Scientist: How does an antibody grip a mostly helical surface where arginines and lysines lie among leucines and aromatic rings? It has to accommodate both charge and nonpolar surface. The target is cytochrome c oxidase assembly factor 5 from Zoopagomycota.

Target sequence: MPSCDGIRDEYIECLLRSECVFIKRHSVEECVKNKDLATLIPERCHMLRQSLFECKRGLLDMRKRMRGHVDDSSKWSEE

Starting Fv: VH: QITLKESGPTLVKPTQTLTLTCTVSGFSLTDDYVHWIRQPPGKALEWLGVILPDGNPYYNAAFMSRLTITKDNSKNQVVLTMNNMDPVDTATYYCARSSLTLLSLDYWGQGTLVTVSS VL: DIQMTQSPSSLSASVGDRVTITCKASQDISNKVAWYQQKPGKAPKLLIYDASKRYTGVPDRFSGSGYGTDFTFTISSLQPEDIATYFCQQDYIGLLTFGQGTKLEIK

A model of the two together, with the target as the first chain:
Amino acid sequence: MPSCDGIRDEYIECLLRSECVFIKRHSVEECVKNKDLATLIPERCHMLRQSLFECKRGLLDMRKRMRGHVDDSSKWSEE
Amino acid sequence: QITLKESGPTLVKPTQTLTLTCTVSGFSLTDDYVHWIRQPPGKALEWLGVILPDGNPYYNAAFMSRLTITKDNSKNQVVLTMNNMDPVDTATYYCARSSLTLLSLDYWGQGTLVTVSS
Amino acid sequence: DIQMTQSPSSLSASVGDRVTITCKASQDISNKVAWYQQKPGKAPKLLIYDASKRYTGVPDRFSGSGYGTDFTFTISSLQPEDIATYFCQQDYIGLLTFGQGTKLEIK
């Protein structure tokens, strides 16, 4: 059963413990959106963010692949 | 404050192409996901597709053959194009946001009613 | 595709009543269910995500539960402003599908 929940939970936990959120008391949203605050976020959190994005893309890509290579899917469903 | 707003024509003739623009504010299209959803009058919501932060679109299979979603990050615009419109496509069209950590649609535009008739 | 079957399609209840709406998924979707409120002429508003978590600012009287295929949405004490249509939605594997809705009216 595919899921990105583990990576998502780790990413959120990483952000909550960051200097940006825990020490400086910025919101998670401010810390993620504001480029000036990026250095207050551990590199591990940035890596988890990328892993989460790739996990979610992979779920969508699996669905796309399951629909086949049909640029003309109506042809396949008729068969 | 996060907002989305749909704009475009409200009347389209059968066989014509619909083009709708979602203008967003309060978040970056390079960070978050924008979905298109429609609702025929008095009927259920139908998900049309999503465009990802990297610009890669994904579509509902039922609409995939005539649907294109694109965006311009610098203009804060997401564009829906739907070919070969039919009276059954009459609906209110919404754009809505989801984020990397929340898959549910937490911010929606007000919607725009598109009527398809001769 | 994953189908969401919502029941009942309409419901009439009195202020203060406990209201329950159910959704059944055509396959196991873990806890990947959201619930929305939609008032006439307005866009839907997110109430519940991940089956049971209340979205920011949502009153405590709204709750959800379930796992797998059977999901329940509850209003513990119906208020006049809760007149709306309620939808469930699944987001398992990034595909979004909505239930057909439950129209809630007050007697």

Colleague: Every structure and binding outcome here is computed, with nothing measured. Numbering is sequential along each chain. Antibody residues carry VH or VL, and the others belong to the target.

Scientist: Take VH D54M in CDR-H2. The aspartate rests against Phe53 and forms a salt bridge with Arg57.

Colleague: It is predicted to be strongly deleterious relative to the start, and no reliable pose emerges. Methionine cannot pair with the arginine's charge, which is the likely cost.

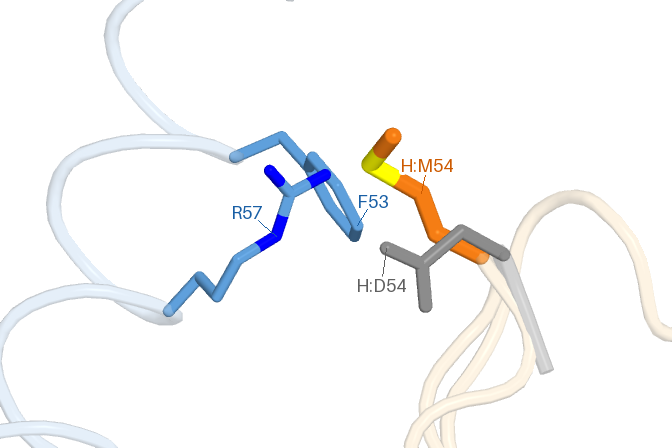
VH D54M overlaid on the earlier pose near Phe53 and Arg57, with the old side chain gray, the new one orange and target residues blue. Only one of the repeated predictions is pictured each time, with dashes for its possible hydrogen bonds; the description keeps to bonds found in a majority of the models.

Scientist: What about VH T101V in CDR-H3, where threonine touches Arg8, Tyr11 and Ile12?

Colleague: That is predicted to be neutral, so the start remains the running best. Valine keeps Tyr11 and Ile12 and makes a backbone hydrogen bond with Arg8, while VH Ser99 loses its bond to Lys56. Valine's similar branched shape probably lets it stand in.

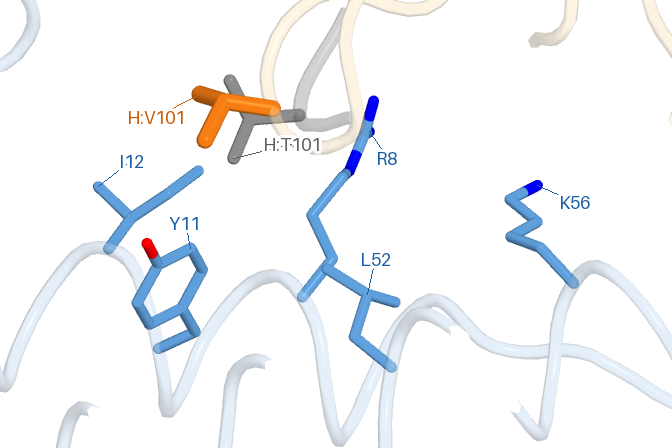
VH T101V with Arg8, Tyr11 and Ile12.

Scientist: VH Leu100 lies against Arg49, Leu52 and Phe53, with a backbone hydrogen bond to Lys56. How does L100S fare?

Colleague: It is far inferior by the score, with no dependable placement. Serine is presumably too small and polar to cover that patch.

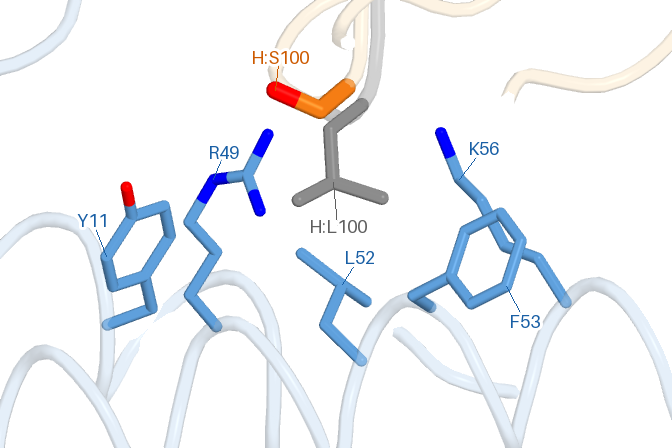
VH L100S overlaid on the earlier pose near Arg49, Leu52 and Phe53.

Scientist: And VH D31Q, at the CDR-H1 aspartate that pairs with Arg49?

Colleague: A large deleterious effect is predicted, and the pose is uncertain. Glutamine can still hydrogen-bond, so the missing charge may be what matters.

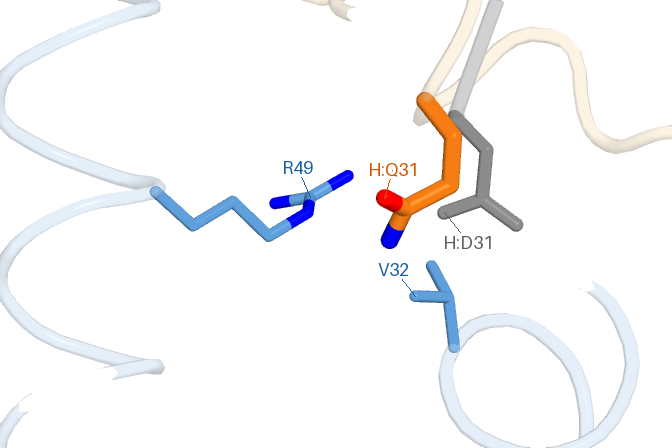
VH D31Q overlaid on the earlier pose beside Val32 and Arg49.

Scientist: VH D54Y/L100F changes both the partner of Arg57 and the leucine against Leu52 and Phe53. What happens?

Colleague: The design is markedly inferior by the score and cannot be placed reliably. Lost charge, added bulk or both could be responsible.

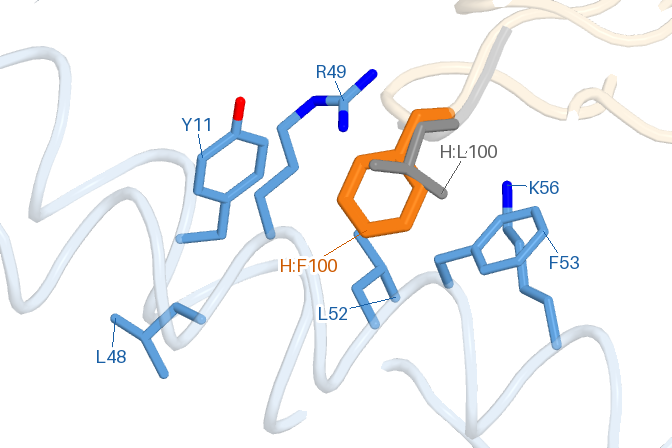
VH L100F overlaid on the earlier pose near Arg49, Leu52 and Phe53.

Scientist: Suppose VH D54F comes alone, replacing the aspartate that contacts Phe53 and Arg57.

Colleague: It too is predicted to be strongly deleterious, leaving the geometry unresolved. A ring near Phe53 apparently cannot repay the lost salt bridge.

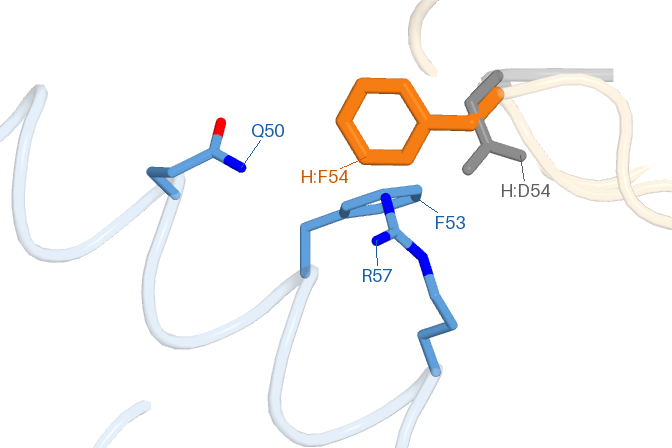
VH D54F overlaid on the earlier pose with Gln50, Phe53 and Arg57.

Scientist: VH Tyr58 leans on Leu60 and Asp61 and hydrogen-bonds to the latter. What does Y58F do?

Colleague: It is inferior by the score. The ring keeps both neighbours and adds Met66, but the hydrogen bond disappears, suggesting that the hydroxyl contributes.

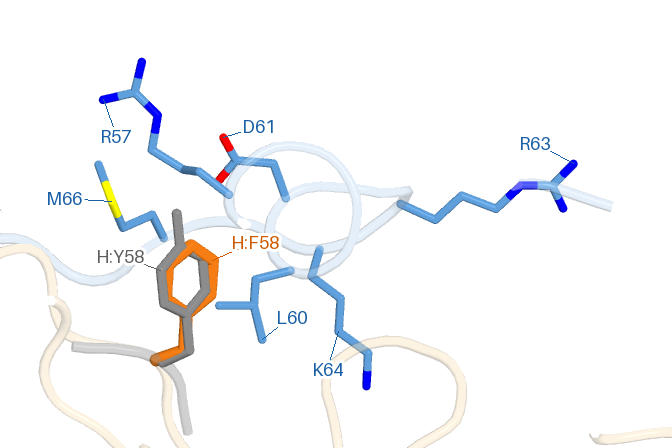
VH Y58F with Leu60, Asp61 and Met66.

Scientist: And VH Y58W, at that same contact with Leu60 and Asp61?

Colleague: The prediction is strongly deleterious, with no trustworthy pose. The larger indole probably cannot reproduce tyrosine's fit and bonding geometry.

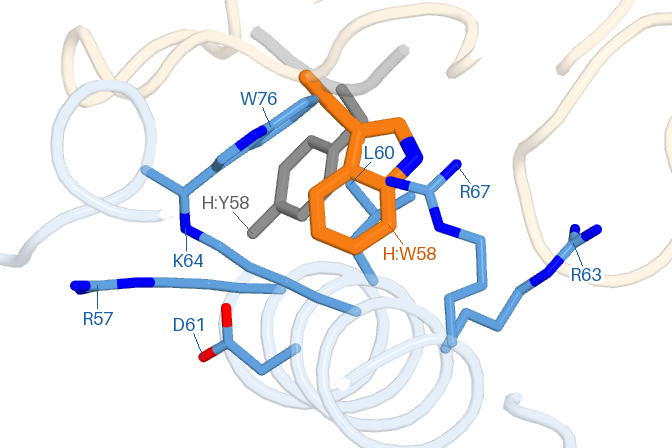
VH Y58W with Leu60, Asp61 and Arg63.

Scientist: VH L100Y puts tyrosine where leucine meets Arg49, Leu52 and Phe53. How does it compare?

Colleague: By the score it is far inferior, and its contacts are uncertain. Taken with serine, this suggests a space suited to a medium-sized aliphatic group.

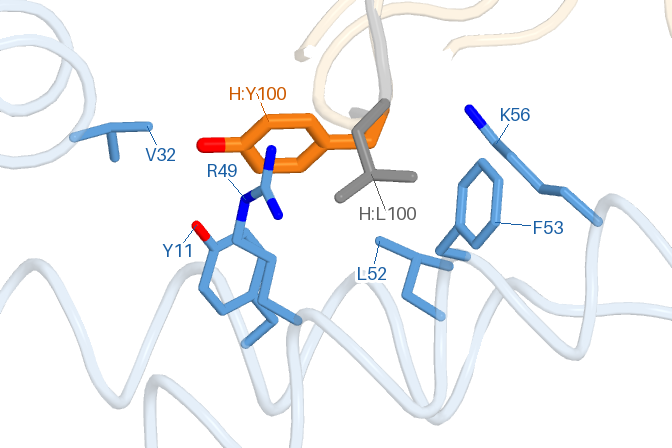
VH L100Y overlaid on the earlier pose near Arg49, Leu52 and Phe53.

Scientist: What of VH D54L, again at the aspartate beside Phe53 and Arg57?

Colleague: It is predicted to be strongly deleterious, without a settled pose. Flexible, aromatic and branched replacements all fare alike, which points to charge more than shape.

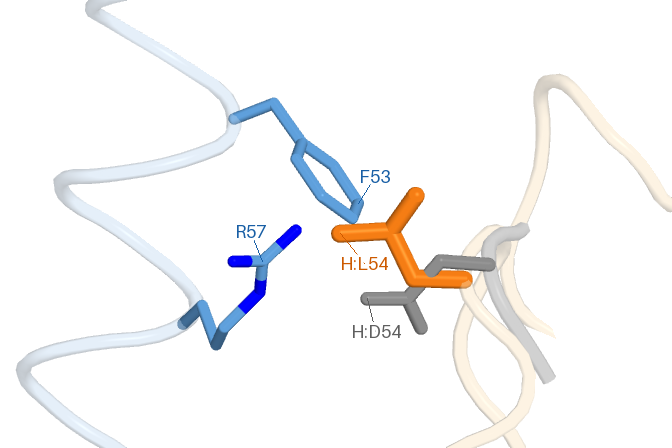
VH D54L overlaid on the earlier pose beside Phe53 and Arg57.

Scientist: In CDR-L2, VL Asp50 forms a salt bridge with Arg8. What follows from D50E?

Colleague: The predicted effect is neutral, and the start stays the running best. Glutamate keeps the bridge, and VL Lys53 no longer sits near the like-charged Arg8. Either acid seems able to reach.

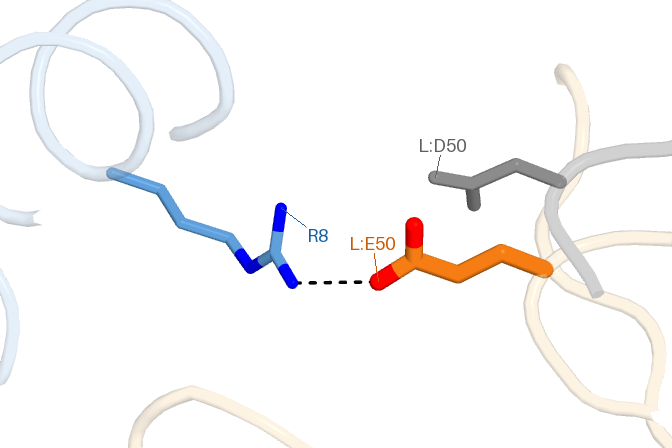
VL D50E with Arg8.

Scientist: VH Leu103 in CDR-H3 rests against Lys56. How about L103Y?

Colleague: That design is superior by the score and becomes the running best. Tyrosine also rests against Lys56, so the contacts do not explain the gain.

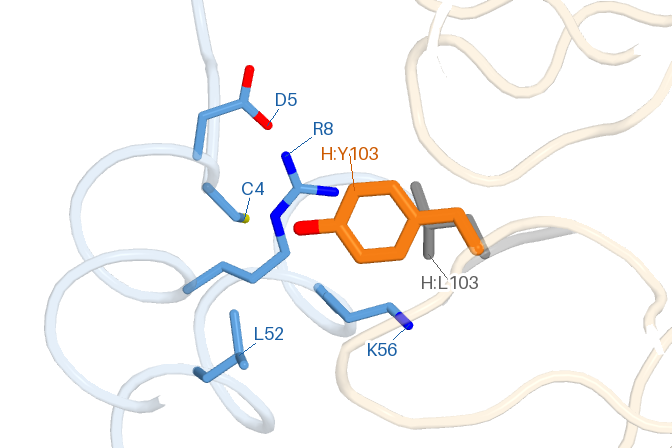
VH L103Y with Asp5, Arg8 and Lys56.

Scientist: On that background, consider VH L100Y/VL I93M. The leucine meets Arg49, Leu52 and Phe53, and the CDR-L3 isoleucine touches Leu59.

Colleague: The pair is predicted to be strongly deleterious and yields no credible pose. VH L100Y behaves similarly alone, so this says little about the methionine.

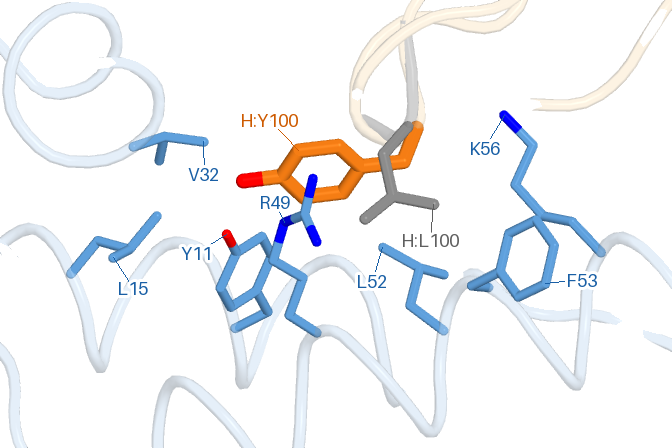
VH L100Y overlaid on the earlier pose near Tyr11, Leu52 and Phe53.

Scientist: What does VH T101S do, at the threonine that lies against Arg8, Tyr11 and Ile12?

Colleague: By the score it is far inferior to the running best. Serine only grazes Arg8 and Ile12, and both VH Ser99 and VH Leu100 lose their backbone hydrogen bonds to Lys56. Elsewhere, VH Asp31 gains a backbone bond to Arg49, and Glu29 pairs with VH Arg97 but also comes near the like-charged VH Asp32. Since valine is tolerated here, threonine's methyl branch probably matters more than its hydroxyl.

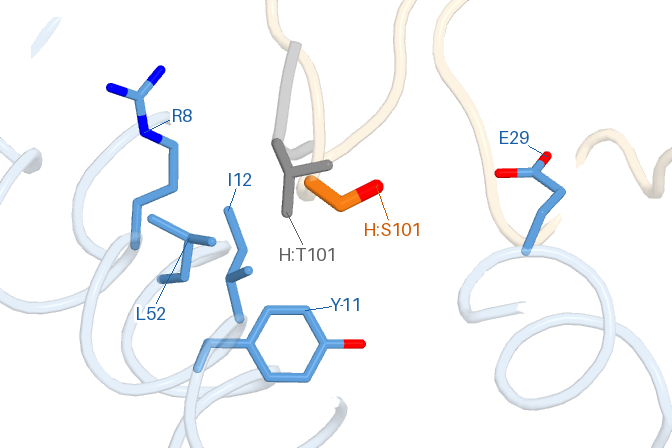
VH T101S with Arg8, Tyr11, Ile12 and Glu29.

Scientist: In the running best, VH Tyr33 of CDR-H1 contacts Lys56. What does Y33N give?

Colleague: A design far inferior by the score, with its placement in doubt. Asparagine probably lacks the surface that the ring supplies.

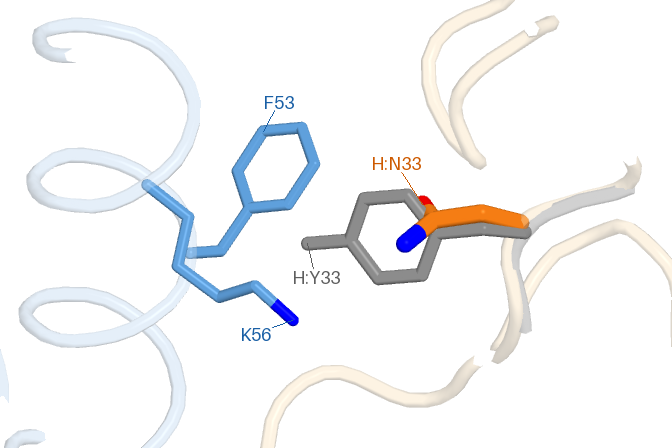
VH Y33N overlaid on the earlier pose near Phe53 and Lys56.

Scientist: VH Y33W/P53I changes that tyrosine beside Lys56 together with the CDR-H2 proline that touches Phe53. How does the pair compare?

Colleague: It is predicted to be neutral, and neither substitution is carried forward. Tryptophan spans Phe53, Lys56 and Leu60, while isoleucine keeps the contact with Phe53. VH Asp31 gains contacts too, but VH Asp32 approaches Glu29, and repulsion between those acids might offset the gains. A larger ring seems acceptable at VH position 33, at least alongside the isoleucine.

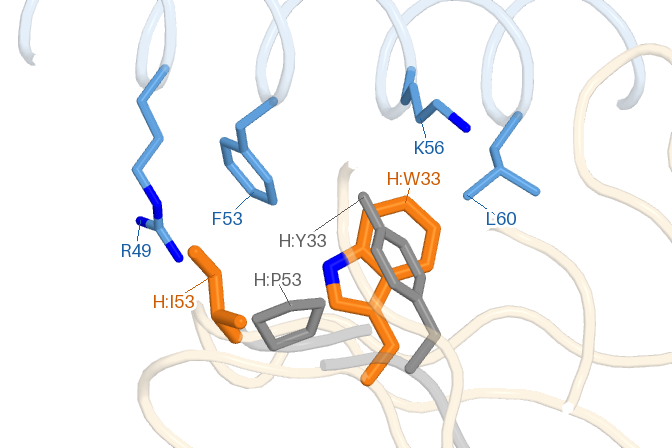
VH Y33W/P53I with Phe53, Lys56 and Leu60.

Scientist: Consider VH S99I/VL I93T. The CDR-H3 serine has a backbone hydrogen bond to Lys56, and the CDR-L3 isoleucine sits against Leu59. What is the result?

Colleague: The pair is predicted to be beneficial and joins VH L103Y in the running best. VH Ile99 keeps the backbone bond, and VL Thr93 touches Arg63 instead of Leu59. VH Arg97 gains a salt bridge with Glu29, while VH Tyr33 shifts from Lys56 to Phe53. The benefit may come from this wider adjustment of the interface, and neither substitution can be credited alone.

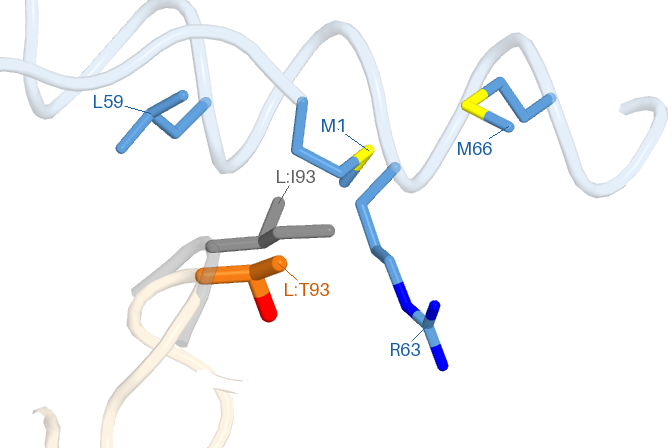
VL I93T with Leu59, Arg63 and Met66.

Scientist: VH Tyr103 now lies against Arg8 and Lys56, and VL Thr93 against Arg63. What about VH Y103N/VL T93M?

Colleague: This design is superior by the score and takes over as the running best. VH Asn103 hydrogen-bonds to Lys56, VL Met93 reaches Pro2, Leu59, Met62 and Arg63, and VL Tyr92 gains a backbone hydrogen bond to Arg63. An amide oxygen is a good partner for lysine's charged tip, and a long, flexible methionine can follow an uneven nonpolar surface. Either or both may account for the gain.

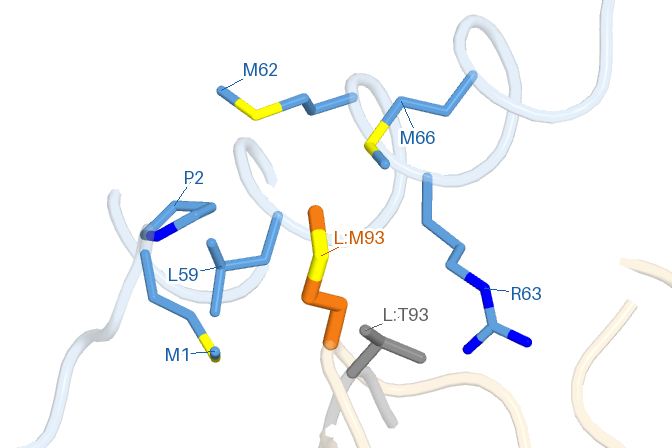
VL T93M with Pro2, Leu59, Met62 and Arg63.

Scientist: Which design ranks highest overall?

Colleague: That one, which differs from the start by VH S99I/VH L103N/VL I93M. It is far superior to the start by the score, and its interface is predicted with confidence.

Final Fv: VH: QITLKESGPTLVKPTQTLTLTCTVSGFSLTDDYVHWIRQPPGKALEWLGVILPDGNPYYNAAFMSRLTITKDNSKNQVVLTMNNMDPVDTATYYCARSILTLNSLDYWGQGTLVTVSS VL: DIQMTQSPSSLSASVGDRVTITCKASQDISNKVAWYQQKPGKAPKLLIYDASKRYTGVPDRFSGSGYGTDFTFTISSLQPEDIATYFCQQDYMGLLTFGQGTKLEIK

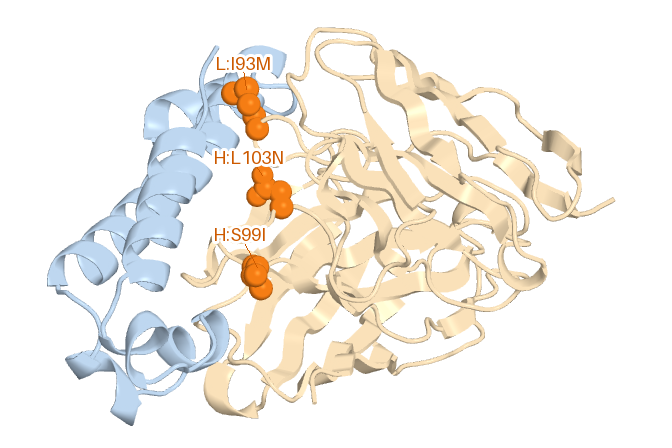
The whole final complex, with the target pale blue, the antibody pale orange and the side chains that differ from the start as orange spheres.

Scientist: So what does this target want from a binder?

Colleague: The predictions favor acids facing its arginines: VH Asp31 at Arg49, VH Asp54 at Arg57, and either aspartate or glutamate at VL position 50 for Arg8. They also favor closely sized side chains on the nonpolar patches, with VH Leu100 against Leu52 and Phe53, and a small branched residue at VH position 101 against Tyr11 and Ile12. VH position 58 does best with tyrosine, which offers a ring to Leu60 and a hydroxyl to Asp61, and VH position 33 appears to need an aromatic group.

The top design adds isoleucine at VH position 99, a hydrogen-bonding asparagine at VH position 103 for Lys56, and methionine at VL position 93 for the patch around Leu59 and Met62, though these are supported only in combination. The predictions argue against removing the charge at VH positions 31 or 54, shrinking the side chain at VH positions 33, 100 or 101, putting a ring at VH position 100, and trading VH Tyr58 for phenylalanine or tryptophan.